# Side-chain swaps in a minibinder against an HPt domain-containing protein

The target was an HPt domain-containing protein from an Alphaproteobacteria bacterium.

Target sequence: MAAESEALQLIADEFVNSLPERMTAIEMAFDTLAKAPSEADLLNDFYHKVHNLAGSSGTFGFSQFSEIARKILNFLEPSIKGLSPLTDDVIRIVDPVLQELILESRAPVQLEGWL

Starting binder: DEEEEDEEEIDERAESIARRFIKAFRDQVGEEGDGDDDDDDEEFIKELAALLEKLKKKNPDDPFFRKLIEIFEEMIQ

Modelled complex:
């Protein structure tokens, strides 16, 4: 019976409808972090928002979108683990990846049969 | 004779779907997350419940969405 599959897709569609607000919050968190990169609370806040986005988007079958988010996480990982300070160089690398993520969020590609 | 879905069948389907969502989310974040996994799960469950509430408003008498919402709200408690 296809009713279950329709319900799952409606949920995923509503996730996509929520992305503009979610990406705005992520971009604001990034801009705030970029002004004070030594603030651990700002780093943790930005990382957490991107981490949850990567997880939820991957769950709904948006694997390419989720992988862009994971690139950001990978760049932040040494600083999250306390191995190195977050530098302006890393922020400059993350910025274009975040812009790629924002662009993809407008029409993310979903895997067939994702759940 | 038309096939009718009773309340137990709806409940079983909703519980199966809820478990699949949580498992899929954990598979996406579990190996990379060194933080408190309870917080990550709870945020995802709240996100999913909010999405379902919006869908319930568009389909107010759908017992499947209503049961899913109940399951996720209980998981938050």
């Amino acid at each position: 019976m296809a009713a279950e599959s329709e319900a799952l897709q409606l949920i995923a569609d509503e996730f996509v409808n929520s992305l503009p607000e979610r990406m705005t919050a992520i971009e604001m968190a990034f801009d705030t972090l970029a002004k004070a990169p030594s603030e651990a609370d700002l780093l943790n806040d930005f990382y957490h928002k991107v981490h949850n986005l990567a997880g939820s988007s991957g769950t709904f079958g948006f694997s390419q979108f989720s992988e862009i988010a994971r690139k950001i996480l990978n760049f932040l990982e040494p600083s999250i683990k306390g191995l190195s300070p977050l530098t302006d160089d890393v922020i400059r690398i993350v910025d274009p990846v975040l812009q790629e993520l924002i662009l993809e969020s407008r029409a993310p590609v979903q895997l067939e049969g994702w759940l | 004779d038309e096939e009718e879905e009773d309340e137990e069948e709806i409940d079983e389907r909703a519980e199966s779907i809820a478990r699949r969502f949580i498992k899929a989310f954990r598979d996406q974040v579990g190996e990379e997350g060194d933080g408190d996994d309870d917080d990550d799960d709870e945020e995802f469950i709240k996100e999913l419940a909010a999405l379902l509430e919006k869908l319930k408003k568009k389909n107010p008498d759908d017992p499947f969405f209503r049961k899913l919402i109940e399951i996720f709200e209980e998981m938050i408690q």

All structures and binding effects described here were predicted by computation, and none was measured.

## 1. I17L, A24P, E32Y, E43F

In the starting binder, the first reference, I17 lay against target E4 and L8, A24 grazed target T59 and L115, E32 had no stable partner, and E43 hydrogen-bonded to target H48 and N52. The mutant came out far behind in the prediction and could not be placed reliably. Proline may have disrupted helix 1, and phenylalanine cannot make glutamate's hydrogen bonds.

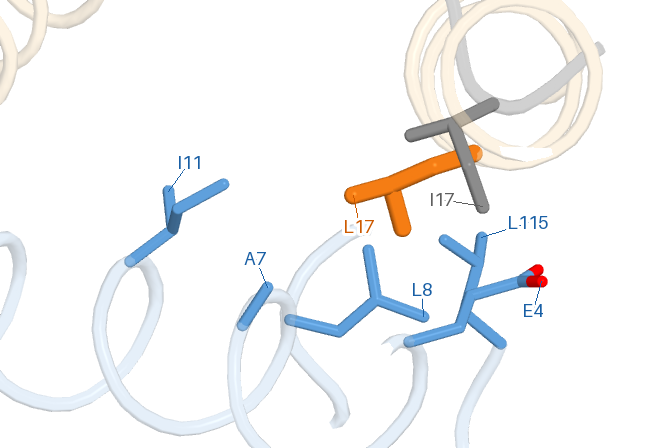
I17L overlaid on the reference pose, with the old side chain gray, the new one orange and target E4, A7, L8, I11 and L115 blue. Dashes in these pictures mark polar contacts in a single prediction; the text counts only contacts that most of the models share.

## 2. A24G, F25Y, D40R, K54A

Binder F25 touched target G55 and T59, K54 touched target E14, and A24 and D40 made only glancing contacts. Together, the swaps were predicted to be very harmful. No dependable binding arrangement emerged, perhaps partly because glycine loosened helix 1.

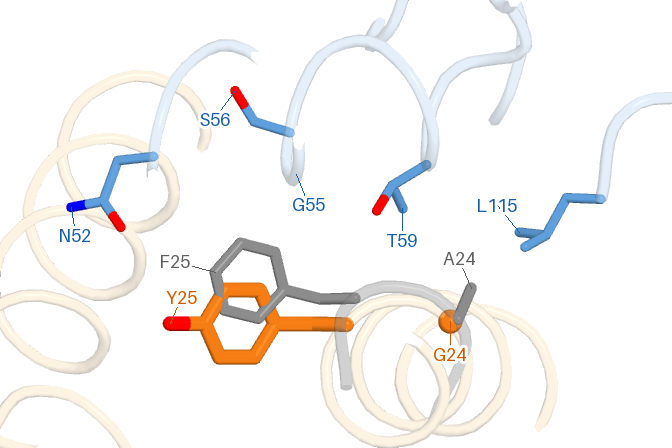
F25Y and A24G overlaid on the reference pose, near target G55, T59 and L115.

## 3. F25N, K54R

These swaps replaced the binder's ring beside target G55 and its lysine beside target E14. The prediction put the pair far behind. Its position on the target was uncertain, leaving no contacts to explain why.

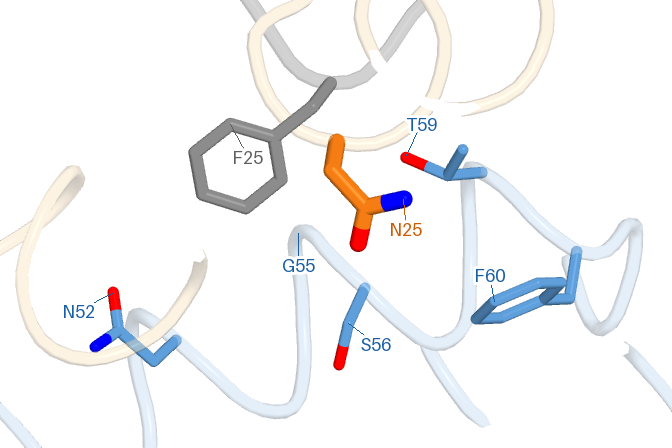
F25N overlaid on the reference pose, near target G55, S56 and T59.

## 4. R13K, E32F, E47H, L55E

Binder E47 formed a salt bridge with target R22, and L55 rested on target L10 and I11, while R13 and E32 made little or no contact. This mutant came out behind in the prediction. H47 kept a hydrogen bond to target R22 but no salt bridge, and E55 left target I11 and sat near target E14. Weaker charge pairing and new repulsion were plausible causes.

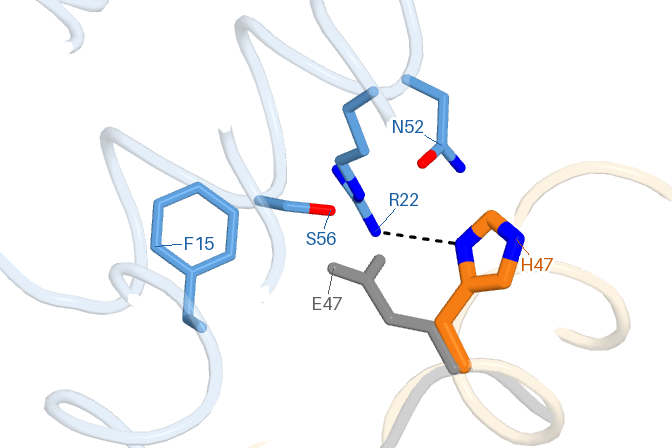
E47H with target F15, R22, N52 and S56.

## 5. F21W, E43S, E47D, F65A

Binder F21 nestled among target L8, I11, T59, F60, W114 and L115, and F65 covered target A7, L10 and I11. E43 and E47 bonded to target H48, N52 and R22. The set was predicted to be strongly harmful and gave no trustworthy complex. Tryptophan may have been too bulky, and the other replacements too short.

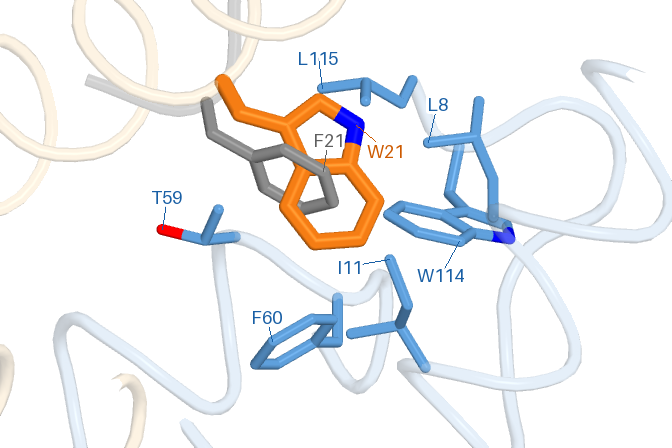
F21W overlaid on the reference pose, near target L8, F60 and W114.

## 6. F25N, N59H, D62F

Binder F25 lay on target G55 and had a backbone hydrogen bond with target T59, while loop residues N59 and D62 lacked lasting contacts. The mutant came out ahead in the prediction and became the reference. N25 hydrogen-bonded to target T59, H59 reached target L10, and F62 covered target A7. Since F25N also appeared in mutant 3, the added nonpolar coverage was a likely contributor, though no swap was isolated.

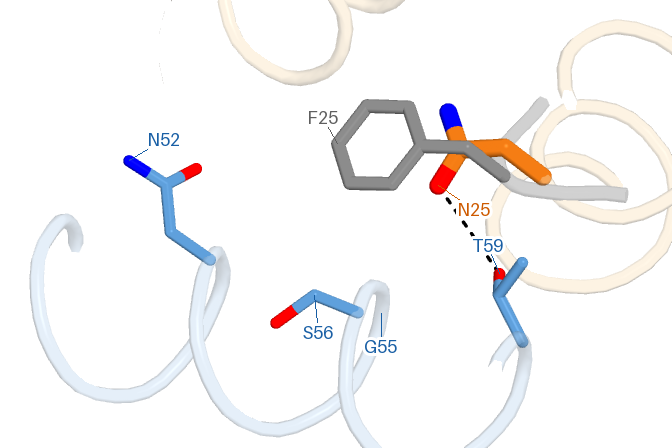
F25N with target N52, G55, S56 and T59.

## 7. L55R, H59V

Binder L55 contacted target L10, I11 and E14, and H59 shared target L10. Replacing both was predicted to be very harmful, with no reliable placement. Arginine's charge probably suited this largely nonpolar patch poorly, despite the nearby glutamate.

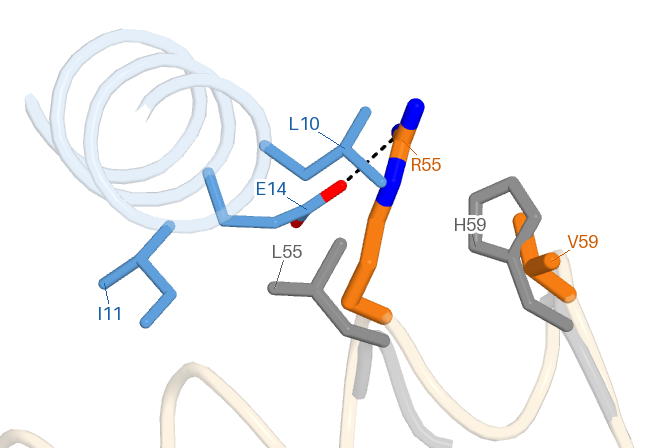
L55R and H59V with target L10, I11 and E14.

## 8. E32L, L51I

Binder E32 still had no regular partner, whereas L51 touched target E14, F15 and F60. The pair was predicted to be helpful and was carried forward. L32 settled against target H51, A54, R70 and L73, I51 added target I11, and binder E31 gained a salt bridge with target R70. Better hydrophobic packing at either site could explain the gain.

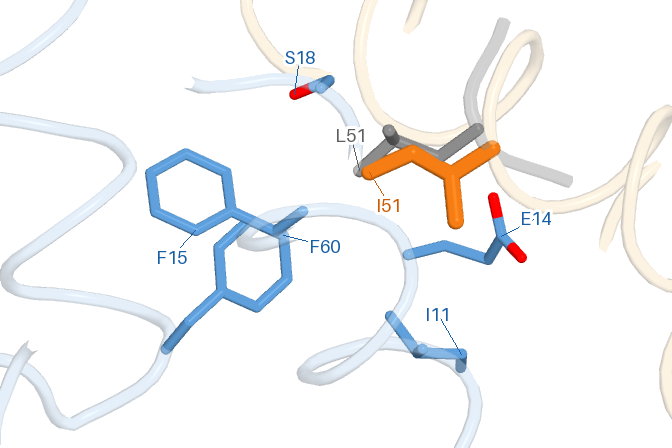
L51I with target I11, E14, F15 and F60.

## 9. R13L, E31R, E47D, L68R

Binder E31 paired with target R70, and E47 with target R22 and S56, while R13 and L68 only brushed the target. In the prediction, this mutant fell far behind. L13 touched target E4, R31 lost the salt bridge, and D47 held target R22 but not S56. Aspartate's shorter reach may have mattered, as may a charge replacing L68 in helix 3.

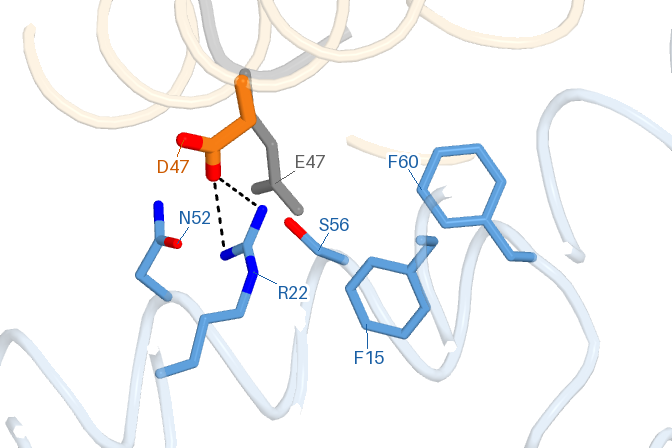
E47D with target R22, N52 and S56.

## 10. L32D, L55M, F62L

Binder L32 occupied the patch around target A54 and L73, L55 lay on target L10, I11 and E14, and F62 now skimmed target A3, E6 and L10. The swaps were predicted to do considerable harm. D32 and L62 made no consistent contact, and M55 lost target I11. The loss of nonpolar packing was the likely cost.

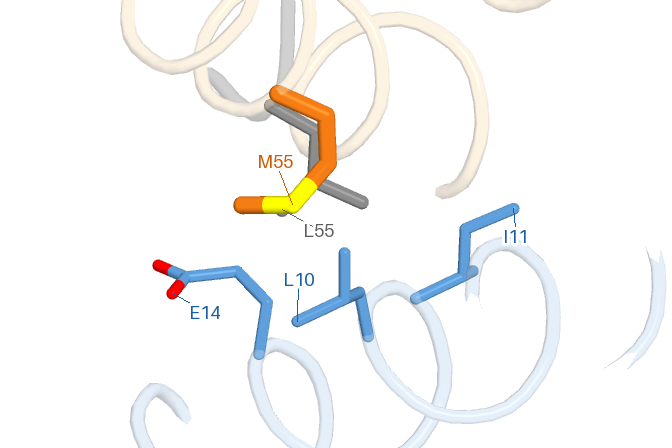
L55M with target L10, I11 and E14.

## 11. A24N, L48A

Binder A24 lightly touched target T59 and L115, and L48 leaned on target F60. The mutant finished far behind the reference in the prediction. N24 gained a hydrogen bond to the backbone of target T59, but A48 no longer reached the target. A gap beside target F60 or crowding at binder position 24 may have outweighed the new bond.

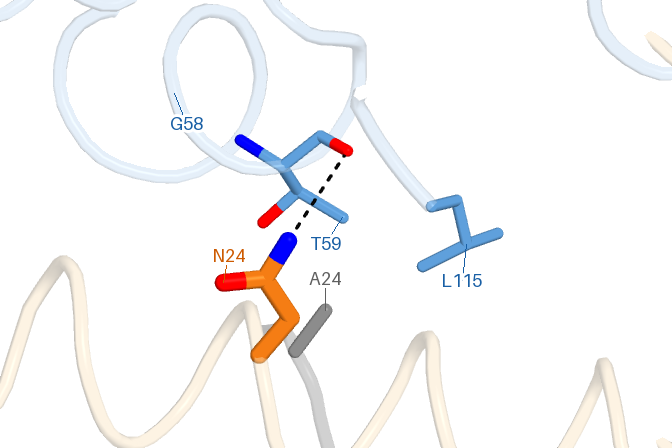
A24N with target G58, T59 and L115.

## 12. D40E, E47I, K58M, F65E

Binder E47 and K58 formed salt bridges with target R22 and E14, respectively. F65 covered target A7, L10 and I11, and D40 grazed target H51. This combination was predicted to be highly harmful, and no convincing complex formed. Removing both bridging charges while placing an acid by a nonpolar surface probably contributed.

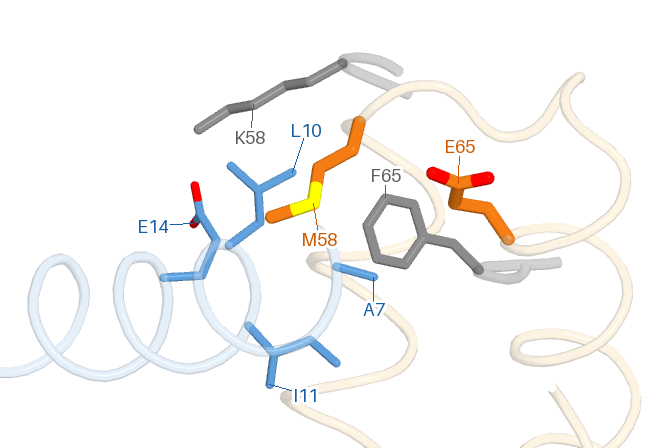
F65E and K58M overlaid on the reference pose, near target A7, L10, I11 and E14.

## 13. R13Q, I17V, I51V

Binder R13 brushed target M1 and E4, I17 touched target L8 and L115, and I51 met target I11, E14, F15 and F60. The shorter side chains came out behind in the prediction. Q13 remained marginal, V17 touched only target E4, and V51 lost both target phenylalanines. Valine seemed too small at one or both sites.

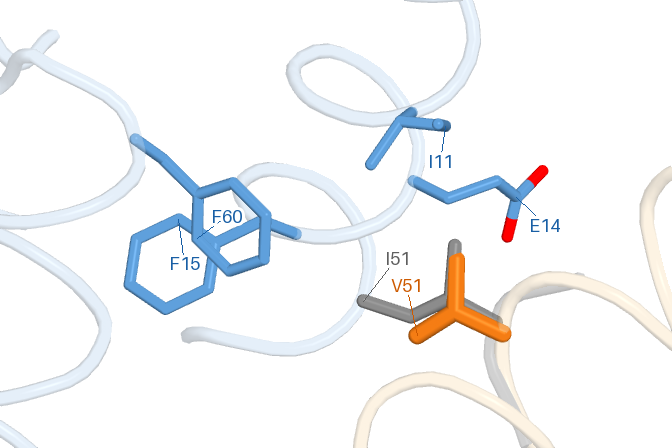
I51V with target I11, E14, F15 and F60.

## 14. A24V, F44L

Binder A24 sat at the edge of target T59 and L115, while F44 spanned target S56, T59 and F60. The two swaps were predicted to be very harmful. V24 pressed against target T59, which was also L44's only partner. Leucine probably could not replace the ring's broad face, and valine may have crowded helix 1 away, since binder Q28 and L32 also lost contacts.

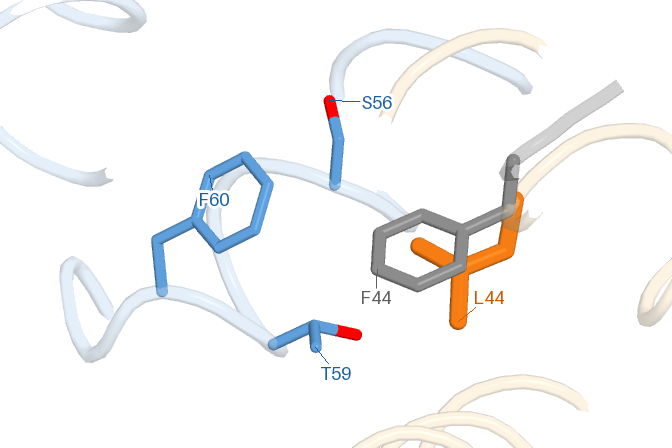
F44L with target S56, T59 and F60.

## 15. G33P, F65L

Binder G33 had no persistent contact, and F65 lay across target A7, L10 and I11. The prediction placed this mutant ahead, making it the reference. P33 rested on target L73 and E77 and made a backbone hydrogen bond with target H51, while L65 kept only target A7. Proline may have stiffened the loop in a useful shape, although its effect was not separated from that of F65L.

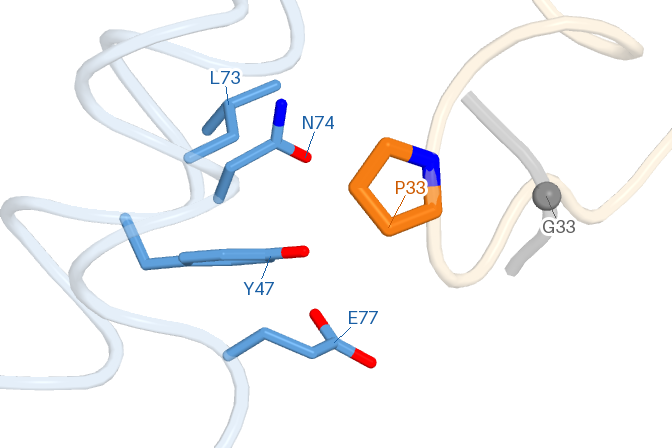
G33P with target Y47, L73, N74 and E77.

## 16. N25D, E47N

Binder N25 hydrogen-bonded to target T59, and E47 engaged target R22 and S56. Swapping them was predicted to be strongly harmful. D25 scarcely reached target T59, and N47 bonded to target N52 instead of its former partners. The new neutral bond was probably poor compensation for the lost salt bridge and hydrogen bonds.

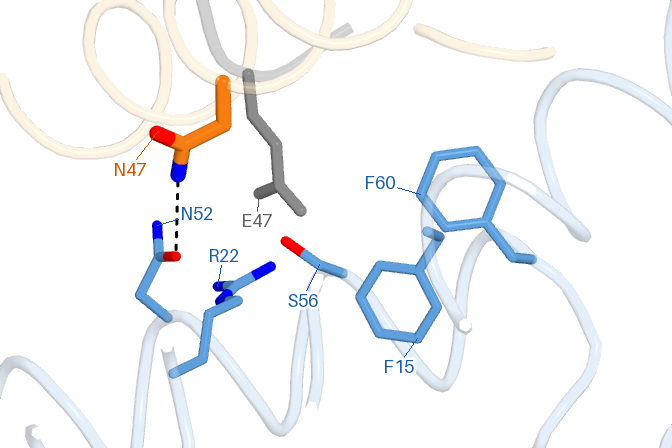
E47N with target R22, N52 and S56.

## 17. F21L, E31K, D40L, K58R

Binder F21 contacted target L8, I11, F60, W114 and L115, and D40 grazed target H51. E31 and K58 formed salt bridges with target R70 and E14, respectively. The mutant came out ahead in the prediction, and all four swaps were kept. L21 retained target L8, W114 and L115, K31 made a backbone hydrogen bond with target R70, and L40 lay against target H51. Both R58 and binder K54 now paired with target E14. The added packing and charge pairing may have outweighed the lost contacts.

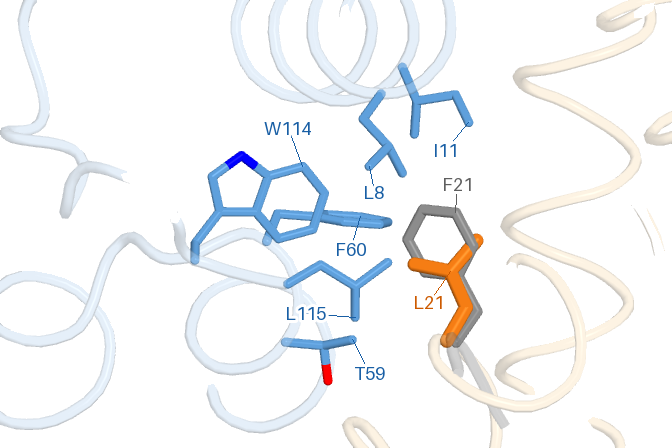
F21L with target L8, I11, F60, W114 and L115.

## 18. I17L, F44A

Binder I17 touched target E4 and L8, and F44 covered target S56, T59 and F60. This pair landed far behind in the prediction. L17 kept the same partners, but A44 retained only target S56. The missing ring was the likelier cause, consistent with mutant 14.

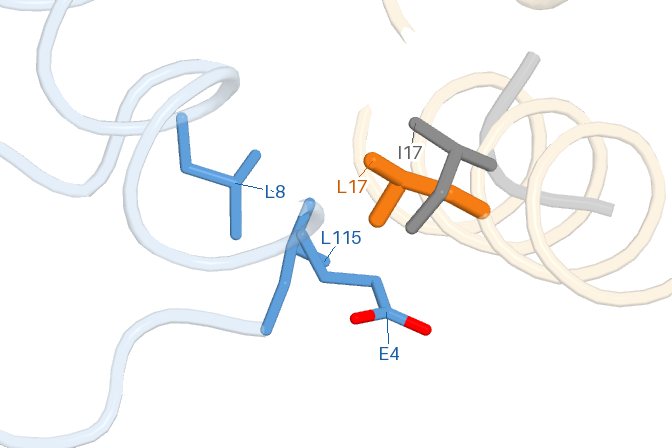
I17L with target E4, L8 and L115.

## The final design and what the target wants

Mutant 17 was the best overall and came out far ahead of the start in the prediction, with a confidently modelled interface. It carried F21L, F25N, E31K, E32L, G33P, D40L, L51I, K58R, N59H, D62F and F65L.

Final binder: DEEEEDEEEIDERAESIARRLIKANRDQVGKLPDGDDDDLDEEFIKELAAILEKLKKRHPDFPFLRKLIEIFEEMIQ

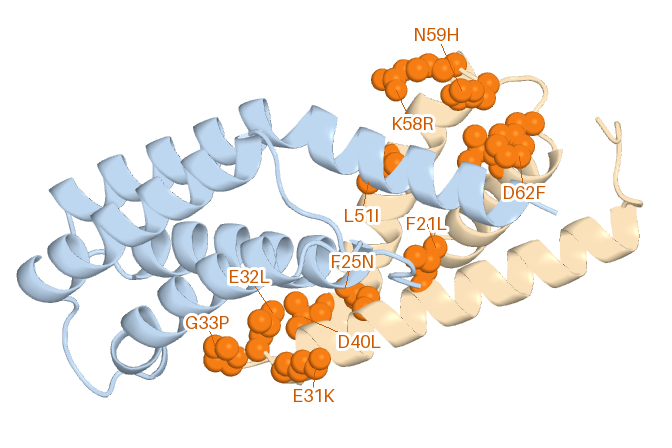
The final complex, with the target pale blue, the binder pale orange and side chains that differ from the start as orange spheres.

Swaps always came in groups, so the preferences at single positions were inferred. The predictions favored a hydrophobic center, with the binder's aromatic F44 over target S56, T59 and F60, and its aliphatic L48, I51, L52 and L55 over target L10, I11, F15 and F60. Binder I17 and L21 covered target L8. Favored designs also widened the interface, with nonpolar L32, P33 and L40 around target H51 and L73, and the rings of H59 and F62 near target A7 and L10.

Among polar contacts, the predictions favored glutamate at binder position 47 for target R22 and S56, and positive side chains at 54 and 58 for target E14. Binder N25 supplied a hydrogen bond to target T59, as E43 did to target H48 and N52. The predictions disfavored mutants that replaced binder A24, E47 or L55, shrank binder positions 44, 48 or 51, or put an acid at 32 or 65.